Researcher: The surface this antibody Fv covers is a mostly helical face, with adjoining loops, of a carrier domain-containing protein from Flavobacteriaceae.

The target sequence is: MQTETDTKTKVKNYIIESTFDDVEKIKDDTLIFEEGILDSMGLLFLIEFLQEEFNLTTSDEELVVENFQSINNIIAFIESKM

The starting Fv is: VH: QVQLQESGPGLVKPSETLSLTCTVSGFSDGIQLYHWVRQAPGKGLEWLGVIGSGGLTLYNTPFTSRLTISVDTSKNQFSLKLSSVTAADTAVYYCARSQEQALGHWGQGTLVTVSS VL: EIVLTQSPDFQSVTPKEKVTITCRASQSVSSNFHWYQQKPDQSPKLLIKHISELASGIPSRFSGSGSGTDFTLTINSLEAEDAATYYCQQSGYEELTFGQGTKLEIK

Structure prediction before any mutation:
């Protein structure tokens, strides 16, 4: 309960601070790369953030848009690594 | 405490390939973002590109046809190759590691001169 | 494609003065905006990250502010060791770009 809410808050705040876009557009199921909220540089930085914040590592096979395309997908990915 | 050290030839002939290596010590596990930045004598900083997770790279647009960045994790090294160099490529070349999206760790830099 | 334009290019300053350096972006940038200090013959050093957050070991006389296209680095009560070139930097739009630099010299 507390851990999942804390995880979502951290991820959402990171994306809000990293984008040029209107924060009102960012919902949990928003497709952040398709909608241009983050770009290729943003993906590289997002992966670094996830590693540092949640003490994770990512394999080459895990670097697919499905894992990172929305806040919901990112949270599921984080939880799968715990 | 991450430390970065550039190495490679200080002199490269025009039309040849500039090749540098950055050795990383104090290496932590996981995915890291490593950058190359250069500075022509008396000029400002110019970002060249980055290599990150899975060997994913992103290059500054003017360099996309000439620049290759690669990583050798077994040696804790990443490298720069810049082809078809001219005198305009004379610069101090820095490797750097980003932390929280900022370039928090820098090598000492190595001067590469492009001259006949 | 993002151009960061710093002002001034050069400033000769007296110790203990307040110094302000500005950086203007050609279009809005995110909080992924940072400042670096580079002393002669040294590597750049991260000074301020994310607009206003001091990097580790940086004295509190340095501060940063701004949003959108307009950003400011302030040195409150300048010290002699602050003589350096200062660079702003943004990350976004598929690239990292630096401002052209502001050189501070001590009178």
């Amino acid at each position: 309960m507390q851990t999942e809410t804390d995880t979502k808050t951290k991820v959402k705040n990171y994306i809000i601070e990293s984008t040029f876009d209107d924060v009102e557009k960012i919902k949990d199921d928003t497709l952040i790369f398709e909608e241009g909220i983050l770009d290729s540089m943003g993906l590289l930085f997002l992966i670094e953030f996830l590693q540092e914040e949640f003490n994770l590592t990512t394999s080459d096979e895990e670097l697919v848009v499905e894992n990172f395309q929305s806040i919901n997908n990112i949270i599921a990915f984080i939880e799968s690594k715990m | 405490q991450v430390q970065l050290q550039e190495s490679g030839p200080g002199l490269v002939k025009p039309s040849e390939t500039l090749s540098l290596t950055c050795t990383v010590s104090g290496f932590s596990d996981g995915i890291q973002l490593y950058h190359w930045v250069r500075q022509a004598p008396g000029k400002g900083l110019e970002w060249l590109g980055v290599i990150g997770s899975g060997g994913l790279t992103l290059y500054n647009t003017p360099f996309t046809s000439r620049l290759t960045i690669s990583v050798d994790t077994s040696k804790n090294q990443f490298s720069l190759k810049l082809s078809s160099v001219t005198a305009a490529d004379t610069a101090v070349y820095y490797c750097a590691r980003s932390q929280e999206q900022a370039l928090g760790h820098w090598g000492q830099g190595t001067l590469v001169t492009v001259s006949s | 494609e993002i151009v960061l334009t710093q002002s001034p290019d050069f400033q000769s300053v007296t110790p203990k003065e307040k110094v302000t350096i500005t950086c203007r972006a050609s279009q809005s940038v995110s909080s992924n905006f940072h400042w670096y200090q580079q002393k002669p013959d040294q590597s750049p050093k991260l000074l301020i990250k994310h607009i206003s957050e001091l990097a580790s070991g940086i004295p509190s006389r340095f501060s940063g502010s701004g949003s959108g296209t307009d950003f400011t680095l302030t040195i409150n009560s300048l010290e002699a060791e602050d003589a350096a070139t200062y660079y702003c930097q943004q990350s976004g739009y598929e690239e990292l770009t630096f401002g052209q630099g502001t050189k501070l010299e001590i009178k």

How should I read the comparisons?

Modeller: The structures, and every verdict on whether a mutation strengthens, weakens or maintains binding, are computed rather than measured. Each mutant is compared with the parent, the best design so far. Numbering is sequential along each chain. Binder residues are marked VH or VL, and unmarked residues are the target's.

Researcher: What does VH L58V do? The leucine, in CDR-H2, rests against S40 and M41.

Modeller: Predicted binding is essentially unchanged, so the parent stays. Valine keeps both contacts and also meets L44, suggesting that a shorter hydrophobic side chain can do the same job.

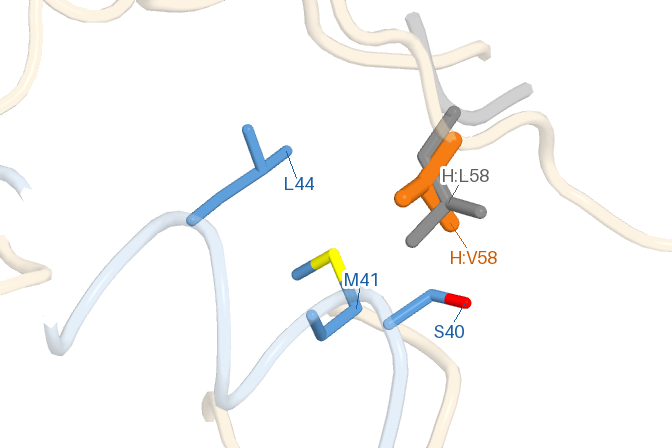
VH L58V beside S40, M41 and L44, with the old side chain gray, the new one orange and target residues blue. Here and below, any dashes link polar atoms that lie close in one sampled model; only those that persist from model to model count as bonds in the text.

Researcher: And VL Y93R, in CDR-L3, where tyrosine only grazes F20 and D39?

Modeller: Predicted affinity increases, and this mutant becomes the parent. Arginine lies against F20, and VL E94 no longer sits close to the like-charged D39. The long side chain probably suits the aromatic ring, and its positive charge may ease an acidic neighbourhood.

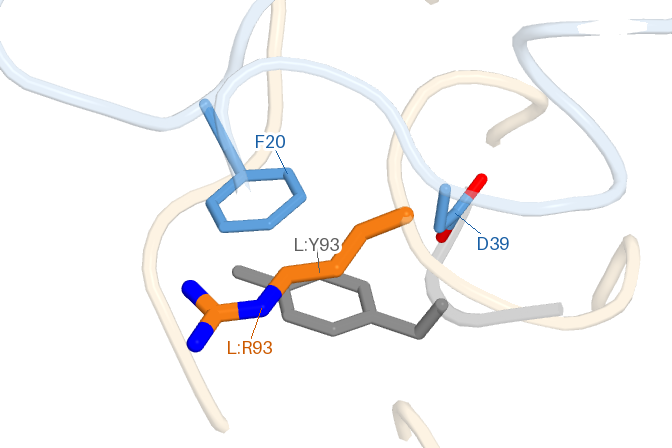
VL Y93R with target F20 and D39.

Researcher: What about VH V50S + VL E94Y? The CDR-H2 valine touches M41, and the CDR-L3 glutamate hydrogen-bonds to D39 through its backbone.

Modeller: Computed binding holds level, and neither mutation is kept. Serine scarcely reaches M41, while tyrosine retains the backbone bond and picks up M41. A gain may offset a loss, but the pair cannot establish that.

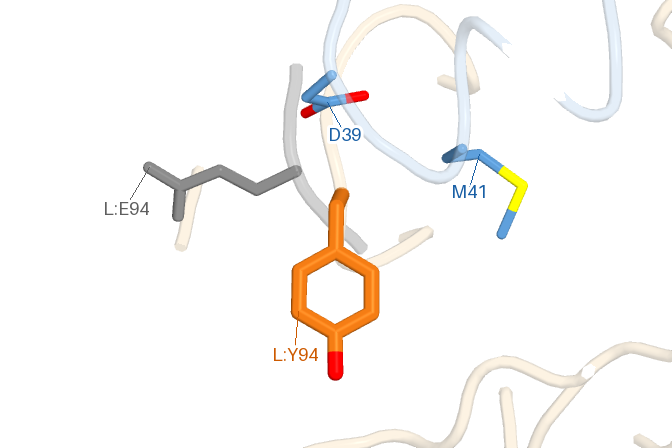
VL E94Y with target D39 and M41.

Researcher: VH L56, in CDR-H2, sits against L44. How does VH L56Q fare?

Modeller: The modelled interaction is about as strong as before, so leucine stays. Glutamine touches both L44 and L63. Its methylene groups apparently supply enough nonpolar surface despite the polar tip.

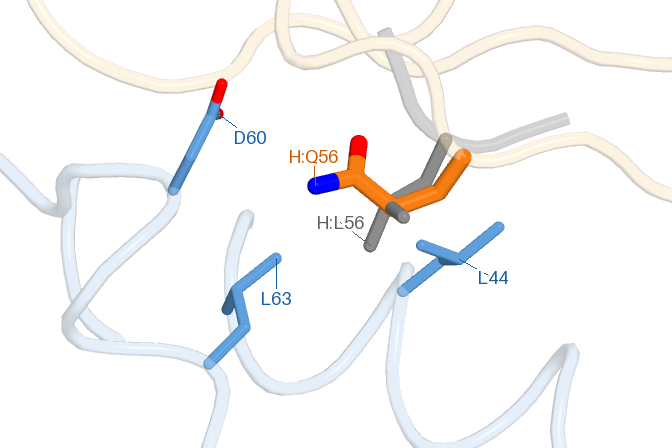
VH L56Q with target L44, D60 and L63.

Researcher: What happens with VL R93N, which replaces the arginine lying on F20?

Modeller: Predicted binding is reduced, and arginine is retained. Asparagine makes a backbone hydrogen bond to D39 but gives up F20, and VL L96 loses M41. Since neither tyrosine nor asparagine engages F20 well, arginine's advantage plausibly comes from its reach, its charge or both.

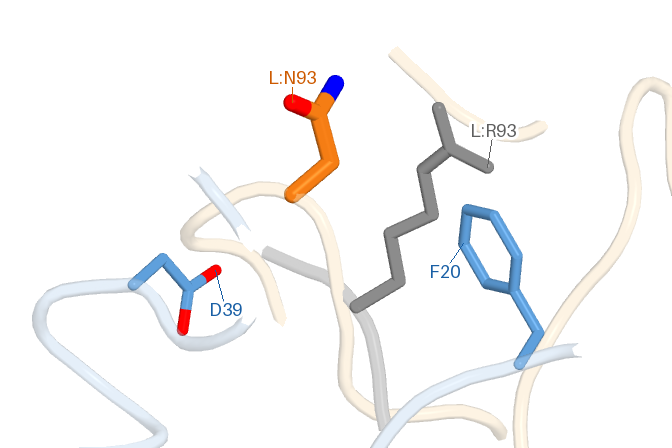
VL R93N with target F20 and D39.

Researcher: Consider VH G54Y + VL S30R. The CDR-H2 glycine brushes D60 and L63, and the CDR-L1 serine contacts S18.

Modeller: Computed binding goes down sharply, and the pair is dropped. Tyrosine meets L63, while arginine trades the S18 contact for a hydrogen bond to the T19 backbone. These contacts do not explain so large a loss, and neither mutation can be singled out.

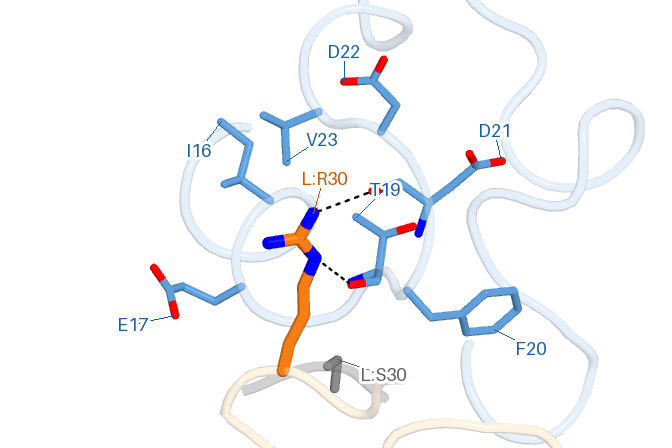
VL S30R with nearby target residues, including E17, T19 and F20.

Researcher: And VH V50M + VL S91M? The valine contacts M41, and the CDR-L3 serine contacts F45.

Modeller: This mutant is expected to be a much weaker binder, so the parent stands. Both methionines touch M41 and F45, and VH M50 also reaches L44, but the Fv shifts on the target and VL L96 loses M41. The added bulk probably crowds a region that is already filled.

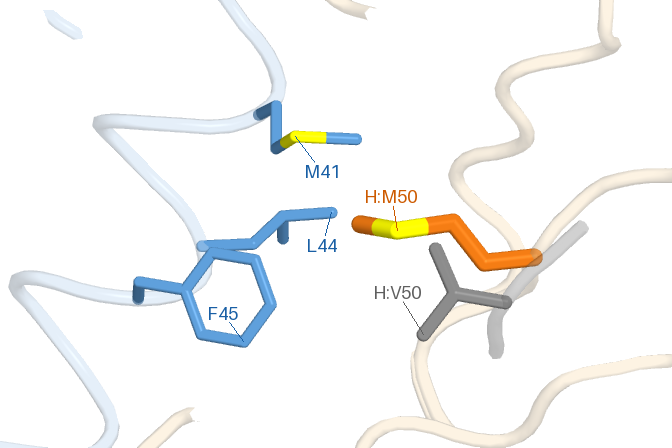
VH V50M with target M41, L44 and F45.

Researcher: What of VH V50F + VH S53T? Besides the valine on M41, this changes a CDR-H2 serine that skims I47, Q51 and L63.

Modeller: Predicted affinity decreases greatly, and both are discarded. Phenylalanine contacts M41 and L44, while threonine finds no consistent partner. Again the Fv moves and VL L96 leaves M41. That suggests limited room at VH position 50, although both larger replacements come with a second mutation.

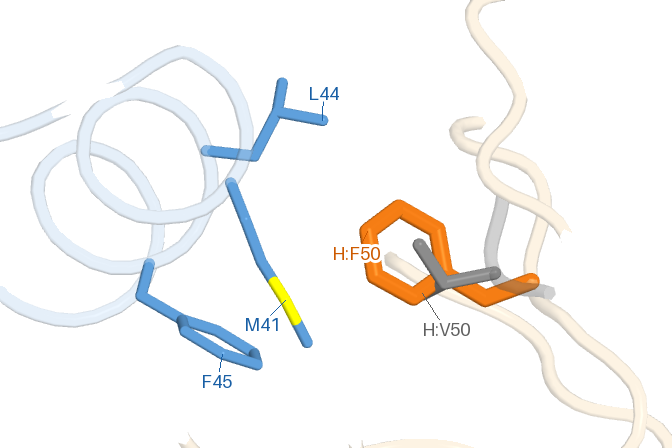
VH V50F with target M41, L44 and F45.

Researcher: In CDR-H1, VH I31 leans on Q51. What does VH I31F do?

Modeller: The modelled interaction gets stronger, and the mutation joins VL Y93R in the parent. The ring lies across I47, E48 and L63, and CDR-H3 gains hydrogen bonds to E48 and E52 while losing its bond to Y14. Covering the hydrophobic I47 and L63 is a likely benefit, perhaps helped by the rearranged polar contacts.

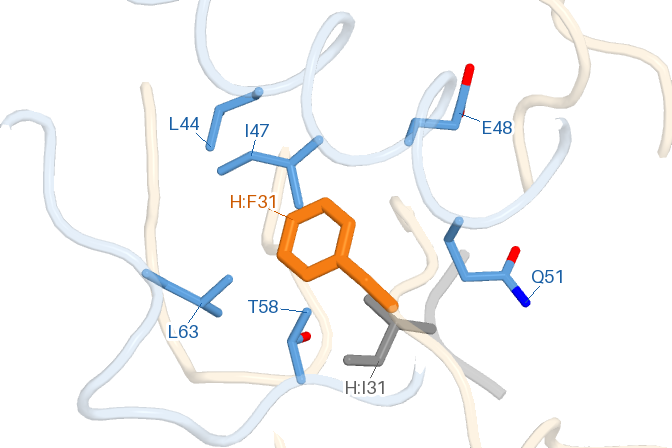
VH I31F with target residues including I47, E48, Q51 and L63.

Researcher: How about VH F31R + VL G92W? That replaces the ring on I47, E48 and L63, and a CDR-L3 glycine in faint contact with S18 and F20.

Modeller: Predicted binding is greatly reduced, so neither is adopted. Arginine hydrogen-bonds to Q51, N55 and the backbone of the target's L56, and tryptophan covers S18, T19 and F20. However, the phenylalanine's contacts disappear, along with CDR-H3 backbone bonds to E48 and E52. The new contacts seem a poor exchange, though either mutation could be responsible.

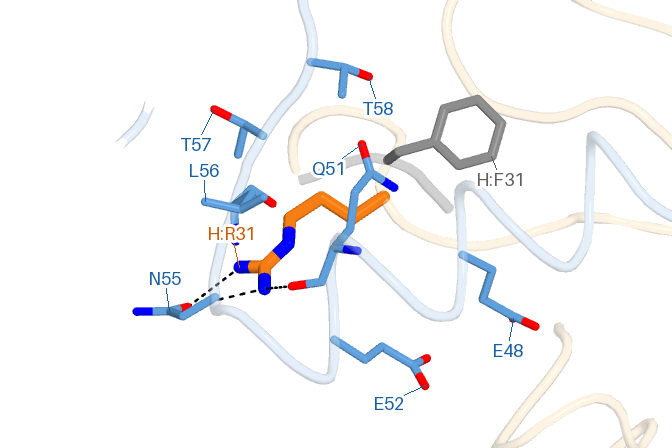
VH F31R with target residues including Q51, N55 and L56.

Researcher: VH L33, in CDR-H1, nestles among L44, F45 and E48. What follows from VH L33Y?

Modeller: The modelled interaction gets far weaker, and leucine stays. The mutant cannot be placed reliably on the target, so its contacts are unknown. A larger, rigid ring with a hydroxyl may simply not fit this mostly hydrophobic spot.

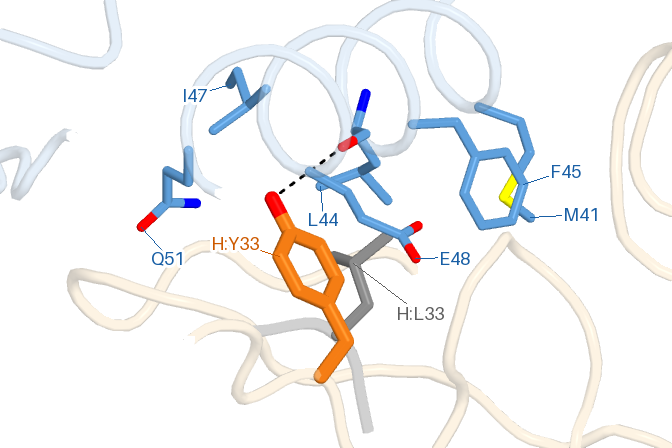
VH L33Y with target residues including L44, F45 and E48.

Researcher: And VH E100S + VL S91T? The CDR-H3 glutamate's backbone hydrogen-bonds to E52, and the serine touches F45.

Modeller: Predicted affinity is about the same, and the parent is kept. VH S100 bonds to E48 and E52 through its backbone and to E52 through its hydroxyl, while threonine stays on F45. Extra hydrogen bonds need not bring a net gain, since polar groups give up water to form them. The two mutations might also offset each other.

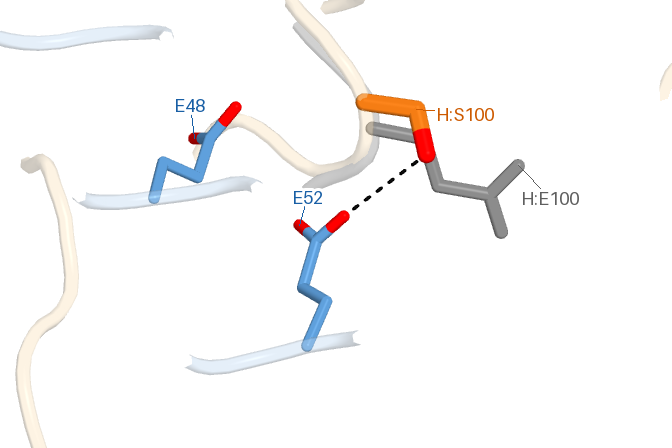
VH E100S with target E48 and E52.

Researcher: What about VH L56Q + VL E94G? In this parent the leucine touches L44 and L63, and the glutamate still bonds to D39 through its backbone.

Modeller: Computed binding goes up, and both mutations enter the parent. Glutamine keeps L44, and glycine keeps the D39 bond, which needs no side chain. Removing a negative charge near D39 may help, as VH L56Q alone makes no difference in an earlier parent. But VL E94G is not isolated, and the pair containing VL E94Y removes that charge without a gain, so the credit stays with the combination.

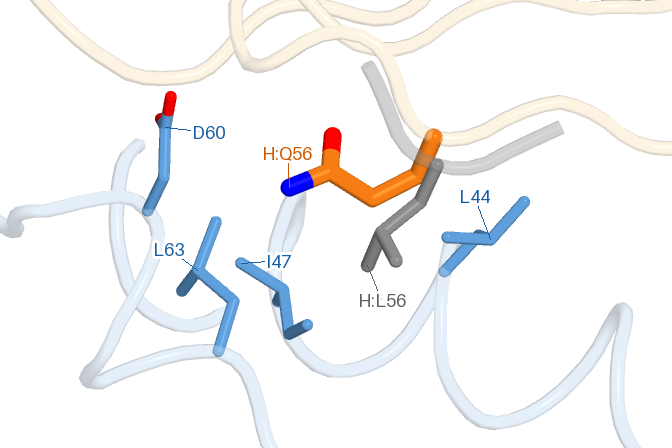
VH L56Q with target L44, I47, D60 and L63.

Researcher: VL G92 has only glancing contact with S18 and F20. How does VL G92I fare?

Modeller: Predicted affinity decreases steeply, so glycine remains. Isoleucine hardly engages S18, VL S30 loses its hydrogen bond to the S18 backbone, and VH V50 loses M41. The loop may need glycine's small size or backbone freedom, which would also fit the result for the pair containing VL G92W.

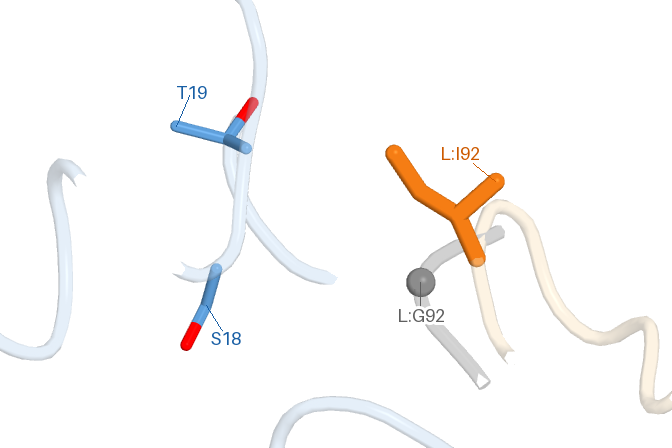
VL G92I with target S18 and T19.

Researcher: In CDR-H3, VH Q101 lies against Y14 and F45 and bonds to E48 through both backbone and side chain. What does VH Q101R do?

Modeller: The mutant is expected to be a weaker binder and is set aside. Arginine keeps F45 and hydrogen-bonds to Y14, but the E48 bonds vanish and VL S30 loses S18 and T19. Glutamine's fit seems to matter more than a positive charge near E48.

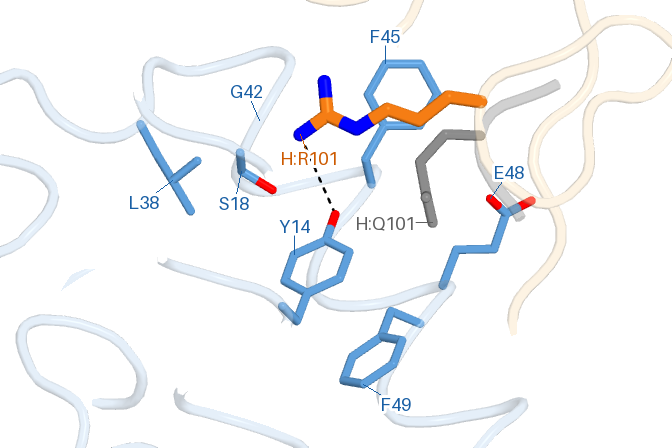
VH Q101R with target residues including Y14, F45 and E48.

Researcher: What about VL S91T by itself, at the serine touching F45?

Modeller: Computed binding goes down, and serine is kept. Threonine still meets F45, but VH Q101 swaps its side-chain bond from E48 to Y14, and VL S30 loses its bond to S18. The extra methyl may disturb its neighbours. VH E100S could be compensating in the earlier pair, though the parents also differ.

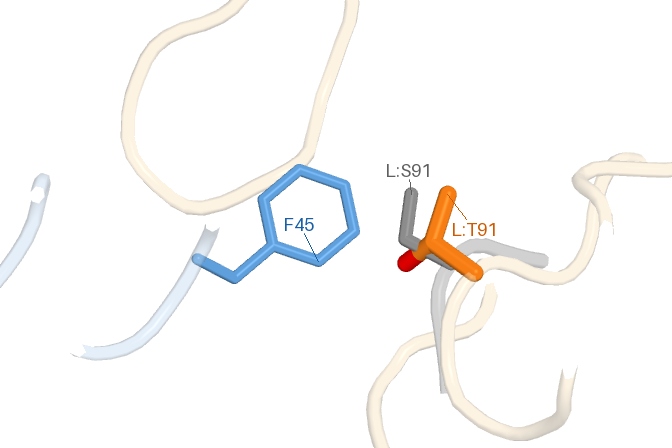
VL S91T with target F45.

Researcher: And VH E100R, where the glutamate's backbone bonds to E52?

Modeller: The modelled interaction gets weaker, so the parent stands. Arginine settles on F49 without forming a salt bridge. The backbone bond to E52 goes, as do the bonds from VH S98 and VH Q101 to E48, although VH Q99 picks up E52. Disruption around E48 is the likely cost.

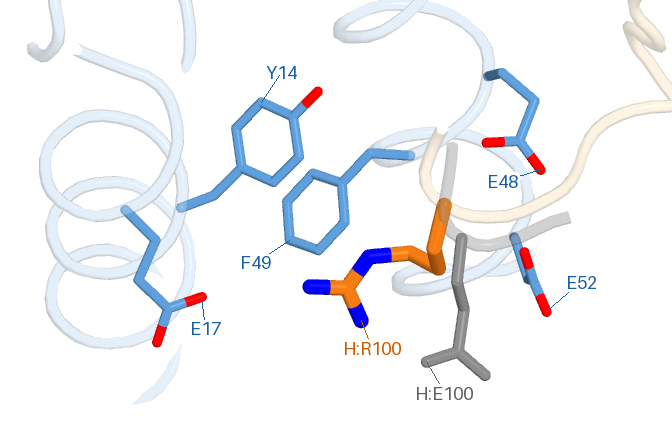
VH E100R with target residues including E48, F49 and E52.

Researcher: VL S31, in CDR-L1, bonds to the E17 backbone through its own backbone and its hydroxyl. What happens with VL S31H?

Modeller: Predicted binding is unchanged, and serine stays. Histidine preserves the bond between backbones and rests against E17, which may make up for the missing hydroxyl bond.

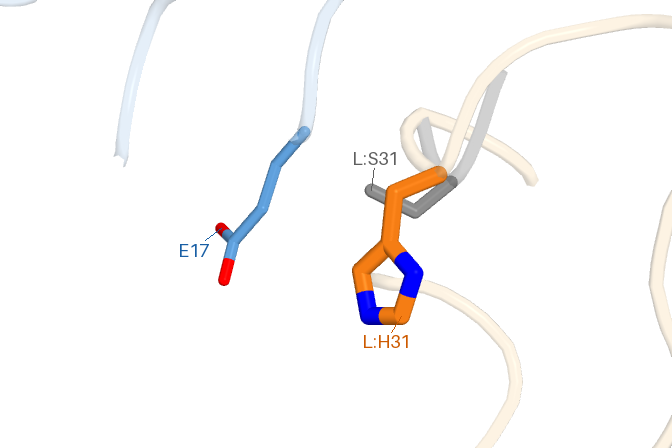
VL S31H with target E17.

Researcher: Which design comes out best overall?

Modeller: The one carrying VH I31F + VH L56Q + VL Y93R + VL E94G. It is expected to be a much stronger binder than the starting Fv, and its interface is predicted with confidence.

Its sequence is: VH: QVQLQESGPGLVKPSETLSLTCTVSGFSDGFQLYHWVRQAPGKGLEWLGVIGSGGQTLYNTPFTSRLTISVDTSKNQFSLKLSSVTAADTAVYYCARSQEQALGHWGQGTLVTVSS VL: EIVLTQSPDFQSVTPKEKVTITCRASQSVSSNFHWYQQKPDQSPKLLIKHISELASGIPSRFSGSGSGTDFTLTINSLEAEDAATYYCQQSGRGELTFGQGTKLEIK

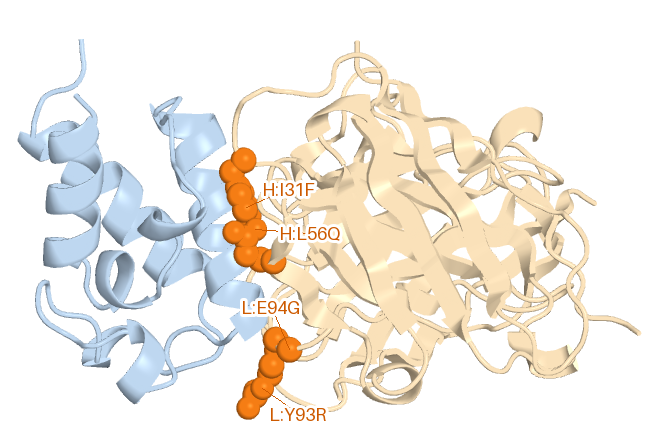
The whole final complex, with the target pale blue, the binder pale orange and side chains that differ from the start as orange spheres.

Researcher: What does this target want from a binder?

Modeller: The predictions favor a close hydrophobic fit over M41, L44 and F45, supplied by VH L33, VH W47, VH V50, VH L58 and VL L96, with a small serine at VL position 91. On either side, they favor phenylalanine at VH position 31 to cover I47 and L63, and arginine at VL position 93 against F20.

Polar contacts surround that core. VH S98 and VH Q101 hold E48, while the backbones of VH E100, VL S31 and VL G94 bond to E52, E17 and D39, respectively. Glycine at VL position 94 is favored together with glutamine at VH position 56, and VH L58V and VL S31H are tolerated.

The predictions argue against tyrosine at VH position 33, against bulk at VL position 92, and probably against enlarging VH V50 or VL S91. They also disfavor arginine at VH positions 100 and 101: although this surface is acidic, preserving the hydrogen bonds to E48 appears to matter more than adding opposite charge.